# Shaping a nanobody against proteasome assembly chaperone 3

The target, proteasome assembly chaperone 3: MAASPIVPSKRREEAVRGVRTEVVCTAFSNSILVVVTQYGKMGTLVYVDPDTVGDNIGRPSLSTKVLLGKDEPLVHVCAKNLVAFVSQEAGNKPVLLAMALKDKTMEGIQALREVIRSCQVW

The starting nanobody, numbered sequentially along its chain: QLQLVESGGGLVQPGGSLRLSCEASGFTVSSLFMGWYRQAPGKQRELVAFITSSGGTTYADSVKGRFTISRDNAKNTVYLQMNSLRPEDTAIYYCAALRISPRGIPLYWGKGTPVTVSS

Backbone model:
């Protein structure tokens, strides 16, 4: 078996506001991978980048780029609200977010953030 | 099941180029992305680049402008064109795929292909 370096990762499966939810977080030296799915199907893949271009004092602004799936404003809003705290706490690392959400309300997003926090690997 | 086989690594001088290939087998439409990560001795594995089935791409800041990821769907293969190579690009390069499965959304890894940039 070729050496396969350990990459920190945590997984949680639970019902969130009545919806079966799976979250996986994986840490790399220059990014965090976060997967959130509520129905196990092809989701949207969004790159969330704490680039400070245009800011003057090291406060990152977040940019988002949809890499797979329909690029619409709600996707960008959900992505930022789900993982901005991950990026900040990991030391301004970008987050690669794969998401397939049923509940896109603010209450649903807040509940999902708690599950993501329970999978902290940063 | 899903298998990822990397090739194209080797020894190259600074400023040189290499093209890595990753051929996937057992692949389904449930794949979210394929990409490249690398790990230098004593360091944690890091993202290099990835591409989705719809062609969306991203790159680590350290390789932007020098590396290009591309996909050939007919060959079920993803490529990493690495130009202007530097000694700090020396690492084992791993192909990775994020897949949907009945038991979750695992990240699969190939065995790696070593790249050494040295004069």
């Amino acid at each position: 078996m070729a050496a396969s370096p350990i990459v920190p990762s945590k997984r949680r499966e639970e019902a969130v506001r009545g919806v079966r939810t799976e979250v996986v977080c994986t840490a790399f030296s220059n990014s965090i991978l976060v997967v959130v799915t509520q129905y196990g199907k092809m989701g949207t893949l969004v790159y969330v980048d704490p680039d400070t271009v245009g800011d003057n004092i090291g406060r990152p602004s977040l940019s988002t780029k949809v890499l797979l799936g329909k690029d619409e404003p709600l996707v960008h809003v959900c992505a930022k609200n789900l993982v901005a705290f991950v990026s900040q706490e990991a030391g301004n690392k970008p987050v690669l977010l794969a998401m397939a959400l049923k509940d896109k309300t603010m209450e649903g997003i807040q509940a999902l953030r708690e599950v993501i926090r329970s999978c902290q690997v940063w | 099941q899903l298998q990822l086989v990397e090739s194209g690594g080797g020894l190259v001088q600074p400023g040189g180029s290499l093209r890595l290939s990753c051929e996937a087998s057992g692949f389904t439409v449930s794949s979210l992305f394929m990409g490249w990560y690398r790990q230098a001795p004593g360091k944690q594995r890091e993202l290099v680049a990835f591409i989705t089935s719809s062609g969306g791409t991203t790159y680590a800041d350290s390789v932007k402008g020098r590396f290009t990821i591309s996909r050939d769907n007919a060959k079920n293969t993803v490529y990493l064109q690495m130009n202007s190579l530097r000694p700090e690009d020396t690492a084992i390069y791993y192909c990775a795929a994020l897949r949907i499965s009945p038991r979750g959304i695992p990240l699969y890894w190939g065995k790696g292909t070593p790249v050494t940039v040295s004069s």

All structures and binding outcomes here are computed predictions that have not been tested experimentally.

## The binding loops and the target's hydrophobic strands

Should you expect S30R+L98I to boost binding? The binder's Ser30, in CDR1, has no regular partner, while its Leu98, in CDR3, rests against target Val35.

No, expect a decline, so the starting design remains the reference, the best design so far. The variant cannot be placed reliably on the target. Isoleucine branches closer to the backbone than leucine and may fit less well by target Val35, but the new arginine could also be responsible.

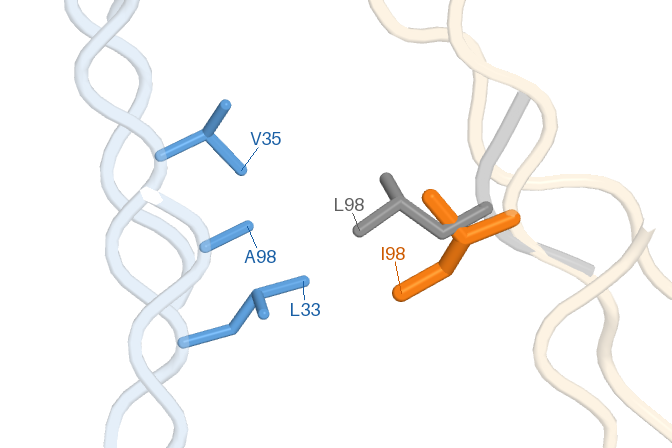
Binder L98I is shown beside target Leu33, Val35 and Ala98, with the old side chain gray, the new one orange and target residues blue. Here and below, any dashes link polar atoms that lie close in one sampled model; only those that persist from model to model count as bonds in the text.

Which label fits F50L+G104R: beneficial, detrimental or neutral? In the binder's CDR2, Phe50 lies against target Leu96, and in CDR3, Gly104 grazes target Glu22.

Strongly detrimental, the prediction says, and no dependable binding arrangement emerges. Leucine keeps the hydrophobic character, but its forked shape may not suit the site. Arginine could in principle pair with target Glu22, yet replacing glycine also restricts how the loop can bend.

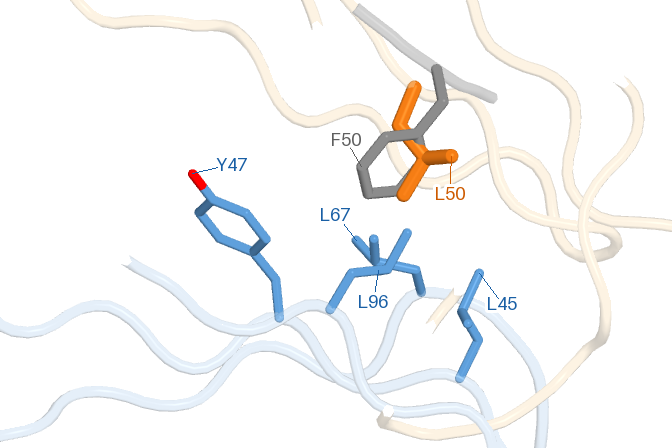
Binder F50L is overlaid on the reference pose near target Leu45, Tyr47, Leu67 and Leu96.

True or false: would S31W+F50E boost affinity? The binder's Ser31, in CDR1, makes no consistent contact, and its Phe50 meets target Leu96.

False; predicted affinity drops sharply. The new contacts are uncertain, but burying a charged glutamate against a leucine would probably be costly. The bulky tryptophan may add a penalty of its own.

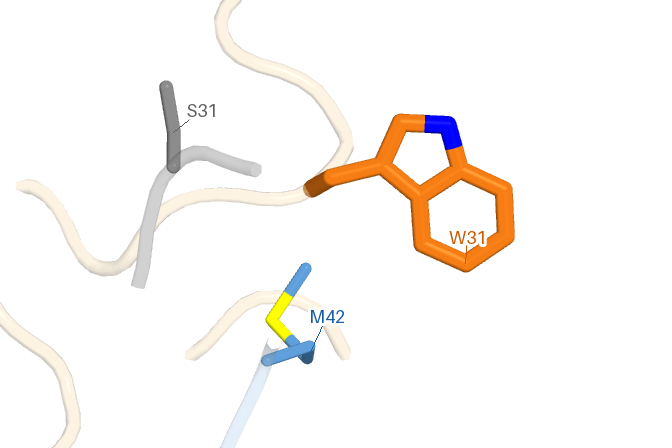
Binder S31W is overlaid on the reference pose near target Met42.

What is F33V+L107W likely to do to binding? CDR1's Phe33 touches target Leu45 and Leu96, while CDR3's Leu107 touches target Leu33.

Likely nothing: predicted binding is about level, and the reference is kept. Binder Val33 holds target Leu45 and trades Leu96 for Leu68, while binder Trp107 still meets target Leu33. The nanobody shifts, bringing its Ile100 against target Gly43 and Leu68 and its Ile105 against target Ala98. Meanwhile its Thr52 leaves target Leu68, and its Ser54 loses a hydrogen bond to target Leu67. These gains and losses plausibly cancel.

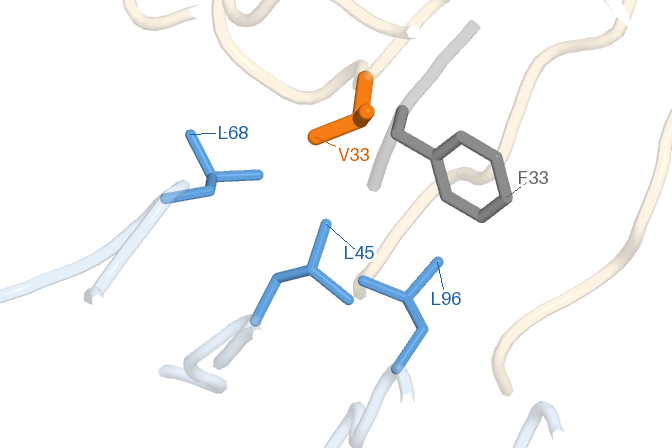
Binder F33V is shown with target Leu45, Leu68 and Leu96.

## CDR2 around target Leu67, with accompanying loop replacements

Is T58Y+G104D a poorer binder than the reference? CDR2's Thr58 sits against target Tyr47 and Leu67, and binder Gly104 only skims target Glu22.

Yes, it is predicted to be much poorer, with no clear placement on the target. Tyrosine may be too large for the space threonine occupies. Aspartate could also stiffen the loop or be repelled by target Glu22.

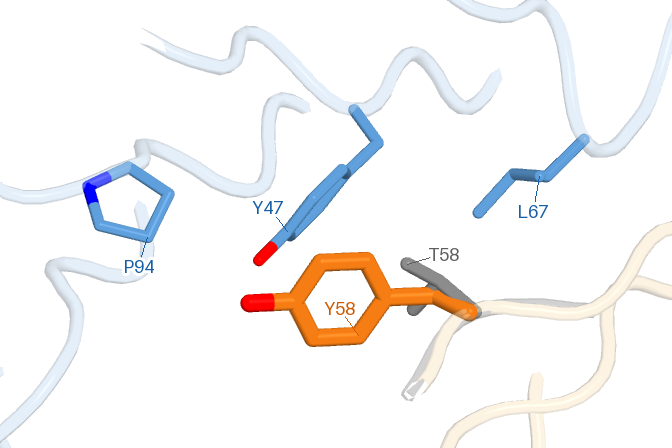
Binder T58Y is overlaid on the reference pose near target Tyr47, Leu67 and Pro94.

If you tried T52E+S54F, what outcome would you anticipate? CDR2's Thr52 and Ser54 both hydrogen-bond to the backbone of target Leu67, and the threonine also presses against target Leu67 and Leu68.

A steep decline in predicted binding. The model offers no trustworthy new contacts. Small hydroxyl side chains can approach a backbone closely, whereas glutamate is longer and charged and phenylalanine's ring cannot supply the same hydrogen bond, so this attachment is probably disrupted.

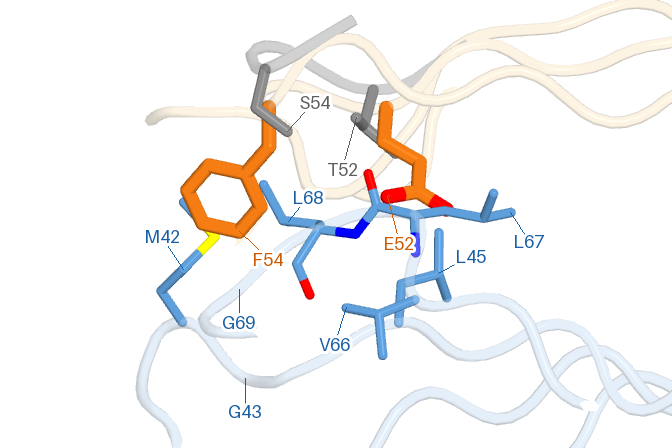
Binder T52E+S54F is shown near target Val66, Leu67, Leu68 and Gly69.

Should you expect T58I+I105P to boost binding? Binder Thr58 contacts target Tyr47 and Leu67, and CDR3's Ile105 lies on target Val35 and Thr37.

Yes, a large boost is predicted, and this variant becomes the reference. Binder Ile58 keeps the same partners, and exchanging a hydroxyl for hydrocarbon may suit their nonpolar surfaces. Binder Pro105 has no lasting contact, but neighboring Pro106 now reaches target Val24, suggesting a reshaped loop. Neither replacement can be credited alone.

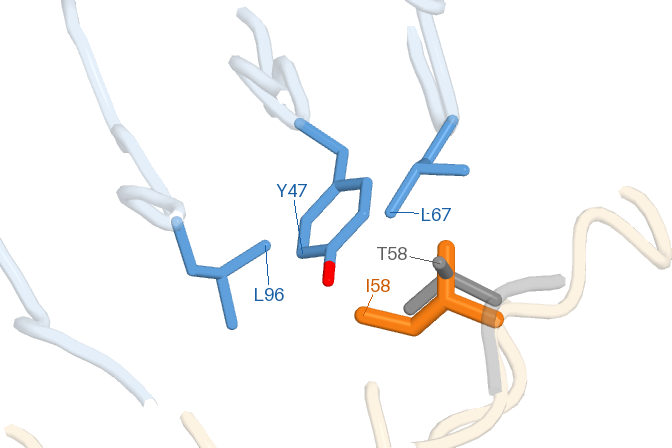
Binder T58I is shown with target Tyr47, Leu67 and Leu96.

Would you call T52I+L98R beneficial, detrimental or neutral? Binder Thr52 bonds to the backbone of target Leu67 and touches Leu67 and Leu68. In the current reference, binder Leu98 meets target Leu33 and Met42.

Highly detrimental to predicted binding, leaving the nanobody's position unresolved. Isoleucine branches like threonine but lacks the hydroxyl needed for that bond. Arginine brings a charge to a hydrophobic patch, so either replacement could explain the loss.

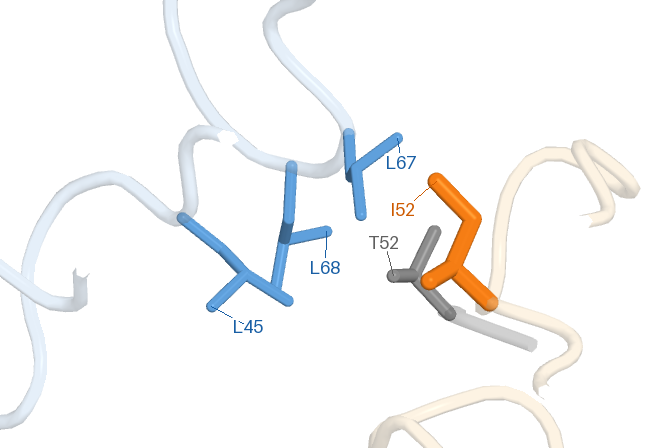
Binder T52I is shown with target Leu45, Leu67 and Leu68.

Is it true or false that G56S+I58N would raise affinity? CDR2's Gly56 lightly brushes target Leu67, and binder Ile58 nestles against target Tyr47 and Leu67.

False; computed affinity falls a long way. Binder Asn58 retains only a glancing contact with target Tyr47, and binder Ser56 finds no stable partner. The binder's Phe50 loses target Leu96 and its Ser54 loses the bond to target Leu67, although its framework Arg45 gains target Pro5. Losing the hydrophobic contact at position 58 may loosen CDR2 as a whole.

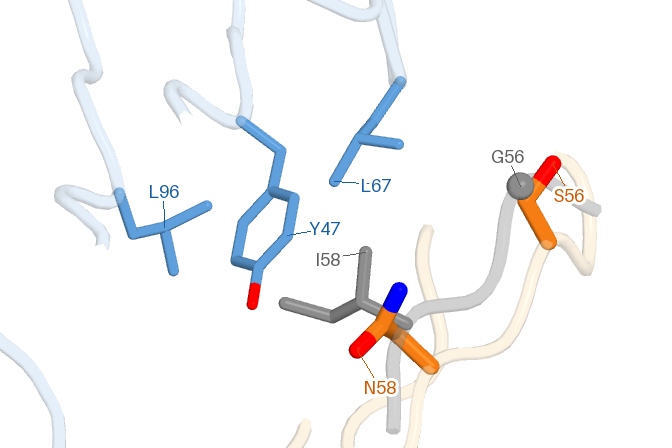
Binder G56S+I58N is shown with target Tyr47, Leu67 and Leu96.

What is F50Y+G56R likely to do to binding? Binder Phe50 rests on target Leu96, and binder Gly56 just reaches target Leu67.

Likely diminish it greatly, according to a prediction that yields no settled complex. Tyrosine's added hydroxyl may lack a partner in this nonpolar spot, and arginine may be too big for the space beside target Leu67.

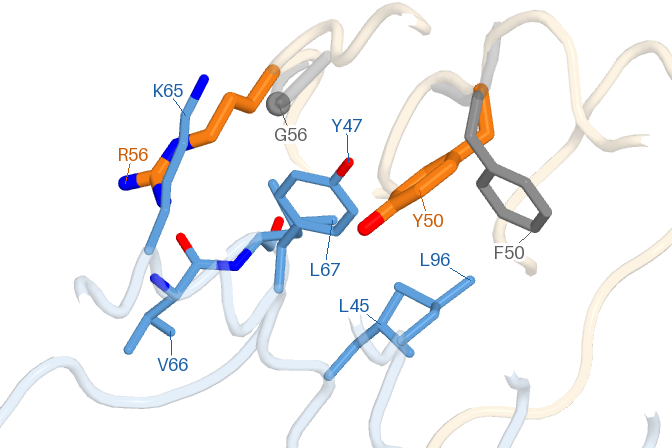
Binder F50Y+G56R is overlaid on the reference pose near target Tyr47, Lys65, Leu67 and Leu96.

Is I58W+P106N a poorer binder than the reference? Binder Ile58 contacts target Tyr47 and Leu67, while CDR3's Pro106 touches target Val24.

Yes, it is expected to be far poorer, and its contacts cannot be read with confidence. Tryptophan may overfill position 58, as suspected for tyrosine. Asparagine at position 106 gives up both proline's rigidity and its nonpolar ring.

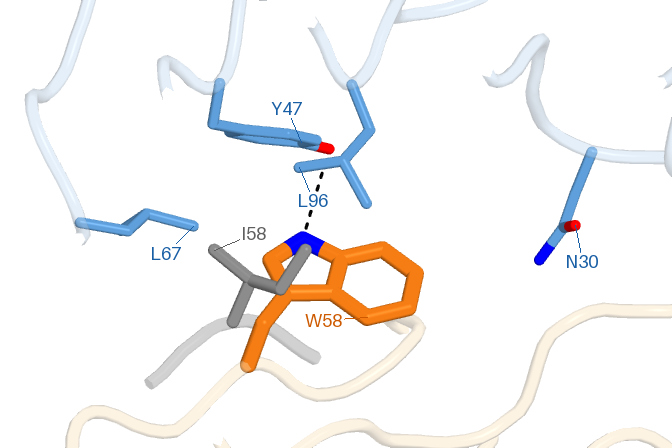
Binder I58W is shown with target Asn30, Tyr47, Leu67 and Leu96.

If you tried T52L+I100T, what would you anticipate? Binder Thr52 lies against target Leu67 and Leu68, bonding to the former's backbone, and CDR3's Ile100 covers target Val35 and Met42.

A large decline in modeled binding, with no reliable pose. Leucine, like isoleucine earlier, cannot make the side-chain hydrogen bond at position 52. Threonine at position 100 is smaller and more polar, which probably suits its hydrophobic partners less well.

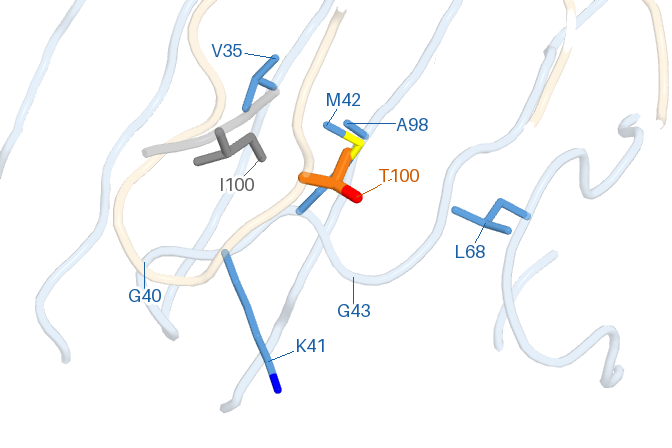
Binder I100T is overlaid on the reference pose near target Val35, Met42, Leu68 and Ala98.

Should you expect F50M+G56S to boost binding? Binder Phe50 leans on target Leu96, while binder Gly56 has only a faint contact with target Leu67.

Yes, a boost is predicted, and both replacements join the reference. Binder Met50 contacts target Leu67 instead of Leu96, perhaps helped by its flexible, unbranched chain. Binder Ser56 also touches target Leu67 and hydrogen-bonds to its backbone. The same serine finds no stable contact alongside I58N, so its contribution seems to depend on its neighbors and cannot be separated from methionine's.

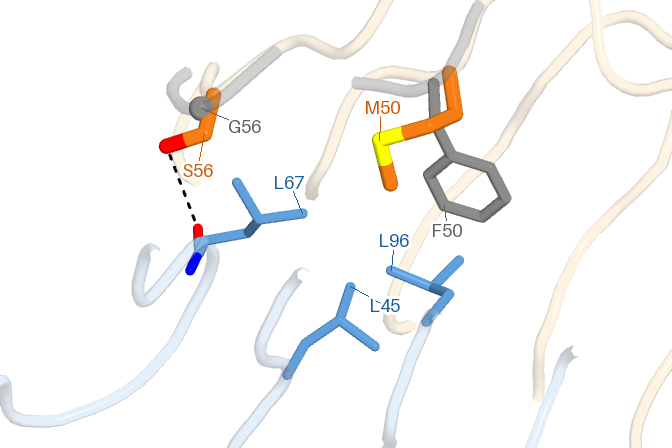
Binder F50M+G56S is shown with target Leu45, Leu67 and Leu96.

Which label suits T57Q+I58Y: beneficial, detrimental or neutral? CDR2's Thr57 grazes target Lys65, and binder Ile58 sits against target Tyr47 and Leu67.

Detrimental, by a wide predicted margin, and the bound arrangement is unclear. Tyrosine at position 58 now accompanies a large loss in two different pairings. That points toward crowding by the ring, though glutamine may contribute.

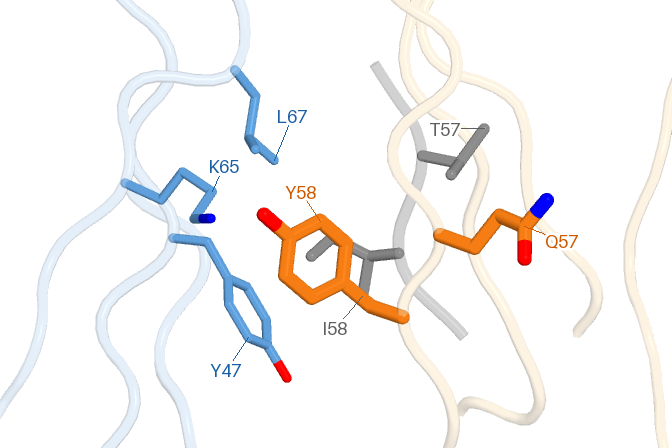
Binder T57Q+I58Y is shown with target Tyr47, Lys65 and Leu67.

## CDR1 and CDR3 around target Met42 and Leu45

True or false: would I58K+I100V increase affinity? Binder Ile58 touches target Tyr47 and Leu67, and binder Ile100 touches target Val35 and Met42.

False; predicted affinity goes down steeply, and no convincing pose is found. Lysine probably pays a price for bringing charge to a nonpolar contact. Valine stays hydrophobic but, being shorter, may leave a gap at position 100.

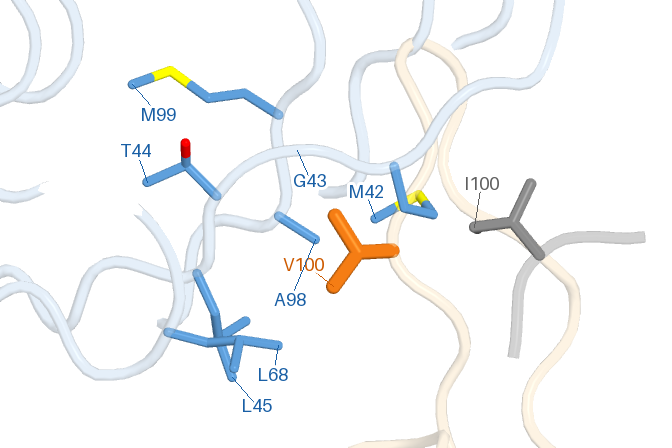
Binder I100V is overlaid on the reference pose near target Met42, Leu45, Leu68 and Ala98.

What is F33M+S56F likely to do to binding? Binder Phe33 spans target Leu45 and Leu96, while binder Ser56 touches target Leu67 and bonds to its backbone.

Likely diminish it, the prediction suggests. Binder Met33 keeps both partners and adds target Leu67, which binder Phe56 touches without a hydrogen bond. The binder's Leu98, Ile100 and Pro106 gain target Leu45, Ala98 and Val35, respectively. However, its Leu32 loses target Met42 and Leu68, and its Met50 loses target Leu67. The missing bond and displaced contacts may outweigh the additions.

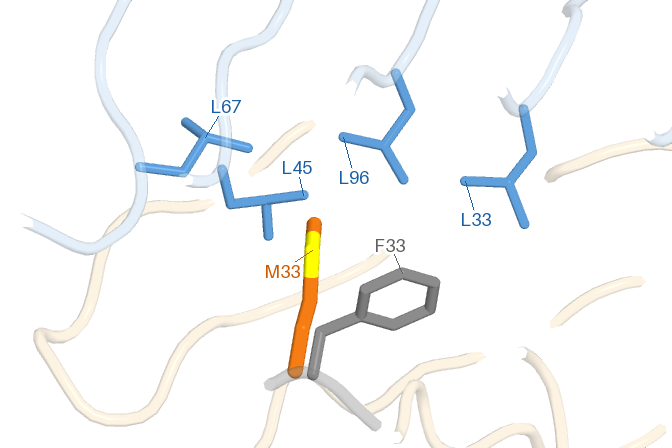
Binder F33M is shown with target Leu33, Leu45, Leu67 and Leu96.

Is F33Y+I100P a poorer binder than the reference? Binder Phe33 contacts target Leu45 and Leu96, and binder Ile100 contacts target Val35 and Met42.

Yes, it is modeled as much poorer, with too uncertain a placement to assign contacts. Tyrosine may push a hydroxyl among leucines, while proline could bend CDR3 away from its partners.

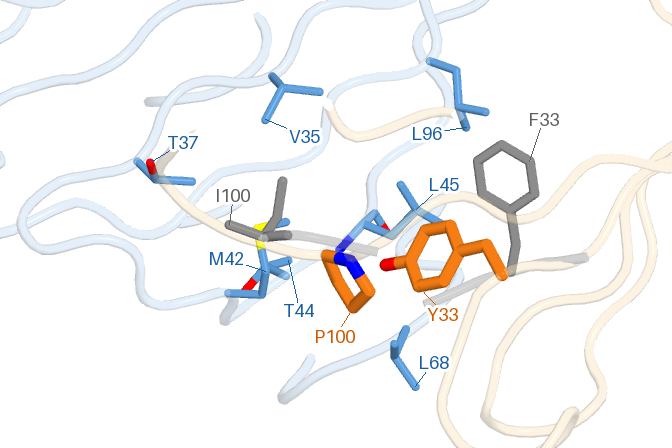
Binder F33Y+I100P is overlaid on the reference pose near target Val35, Met42, Leu45 and Leu96.

## The whole interface

The best design overall carries F50M+G56S+T58I+I105P. It is predicted to bind far better than the starting nanobody, with a confidently modeled interface.

Its sequence is: QLQLVESGGGLVQPGGSLRLSCEASGFTVSSLFMGWYRQAPGKQRELVAMITSSGSTIYADSVKGRFTISRDNAKNTVYLQMNSLRPEDTAIYYCAALRISPRGPPLYWGKGTPVTVSS

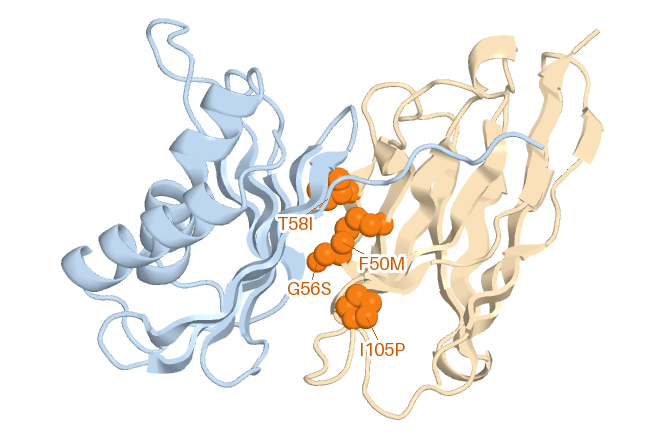
The final complex shows the target in pale blue and the binder in pale orange, with side chains that differ from the start as orange spheres.

The predictions favor a binder that covers this target's hydrophobic strands and hydrogen-bonds to the backbone of its Leu67. In CDR2, that means small hydroxyl side chains at Thr52, Ser54 and Ser56, with flexible, nonpolar Met50 against target Leu67 and medium-sized Ile58 against target Tyr47 and Leu67.

In the other loops, they favor hydrophobic binder residues: Leu32 on target Met42 and Leu68, Phe33 on target Leu45 and Leu96, Leu98 and Leu107 on target Leu33, and Ile100 on target Val35 and Met42. Binder Pro105 may help present Pro106 to target Val24.

The binder's framework also contributes, with Tyr37, Arg45 and Trp109 around target Phe28, and with hydrogen bonds from its backbone to target Ser29 and Asn30. These positions are untested, as is binder Asp61, which lies near the like-charged target Asp51.

Because replacements come in pairs, preferences at single positions remain inferences. With that caution, the predictions favor keeping the hydroxyl at binder position 52 and isoleucine at 100. They argue against aromatic or strongly polar residues at 58, bulky ones at 56, tyrosine at 33 or 50, and charge at 50, 98 or 104.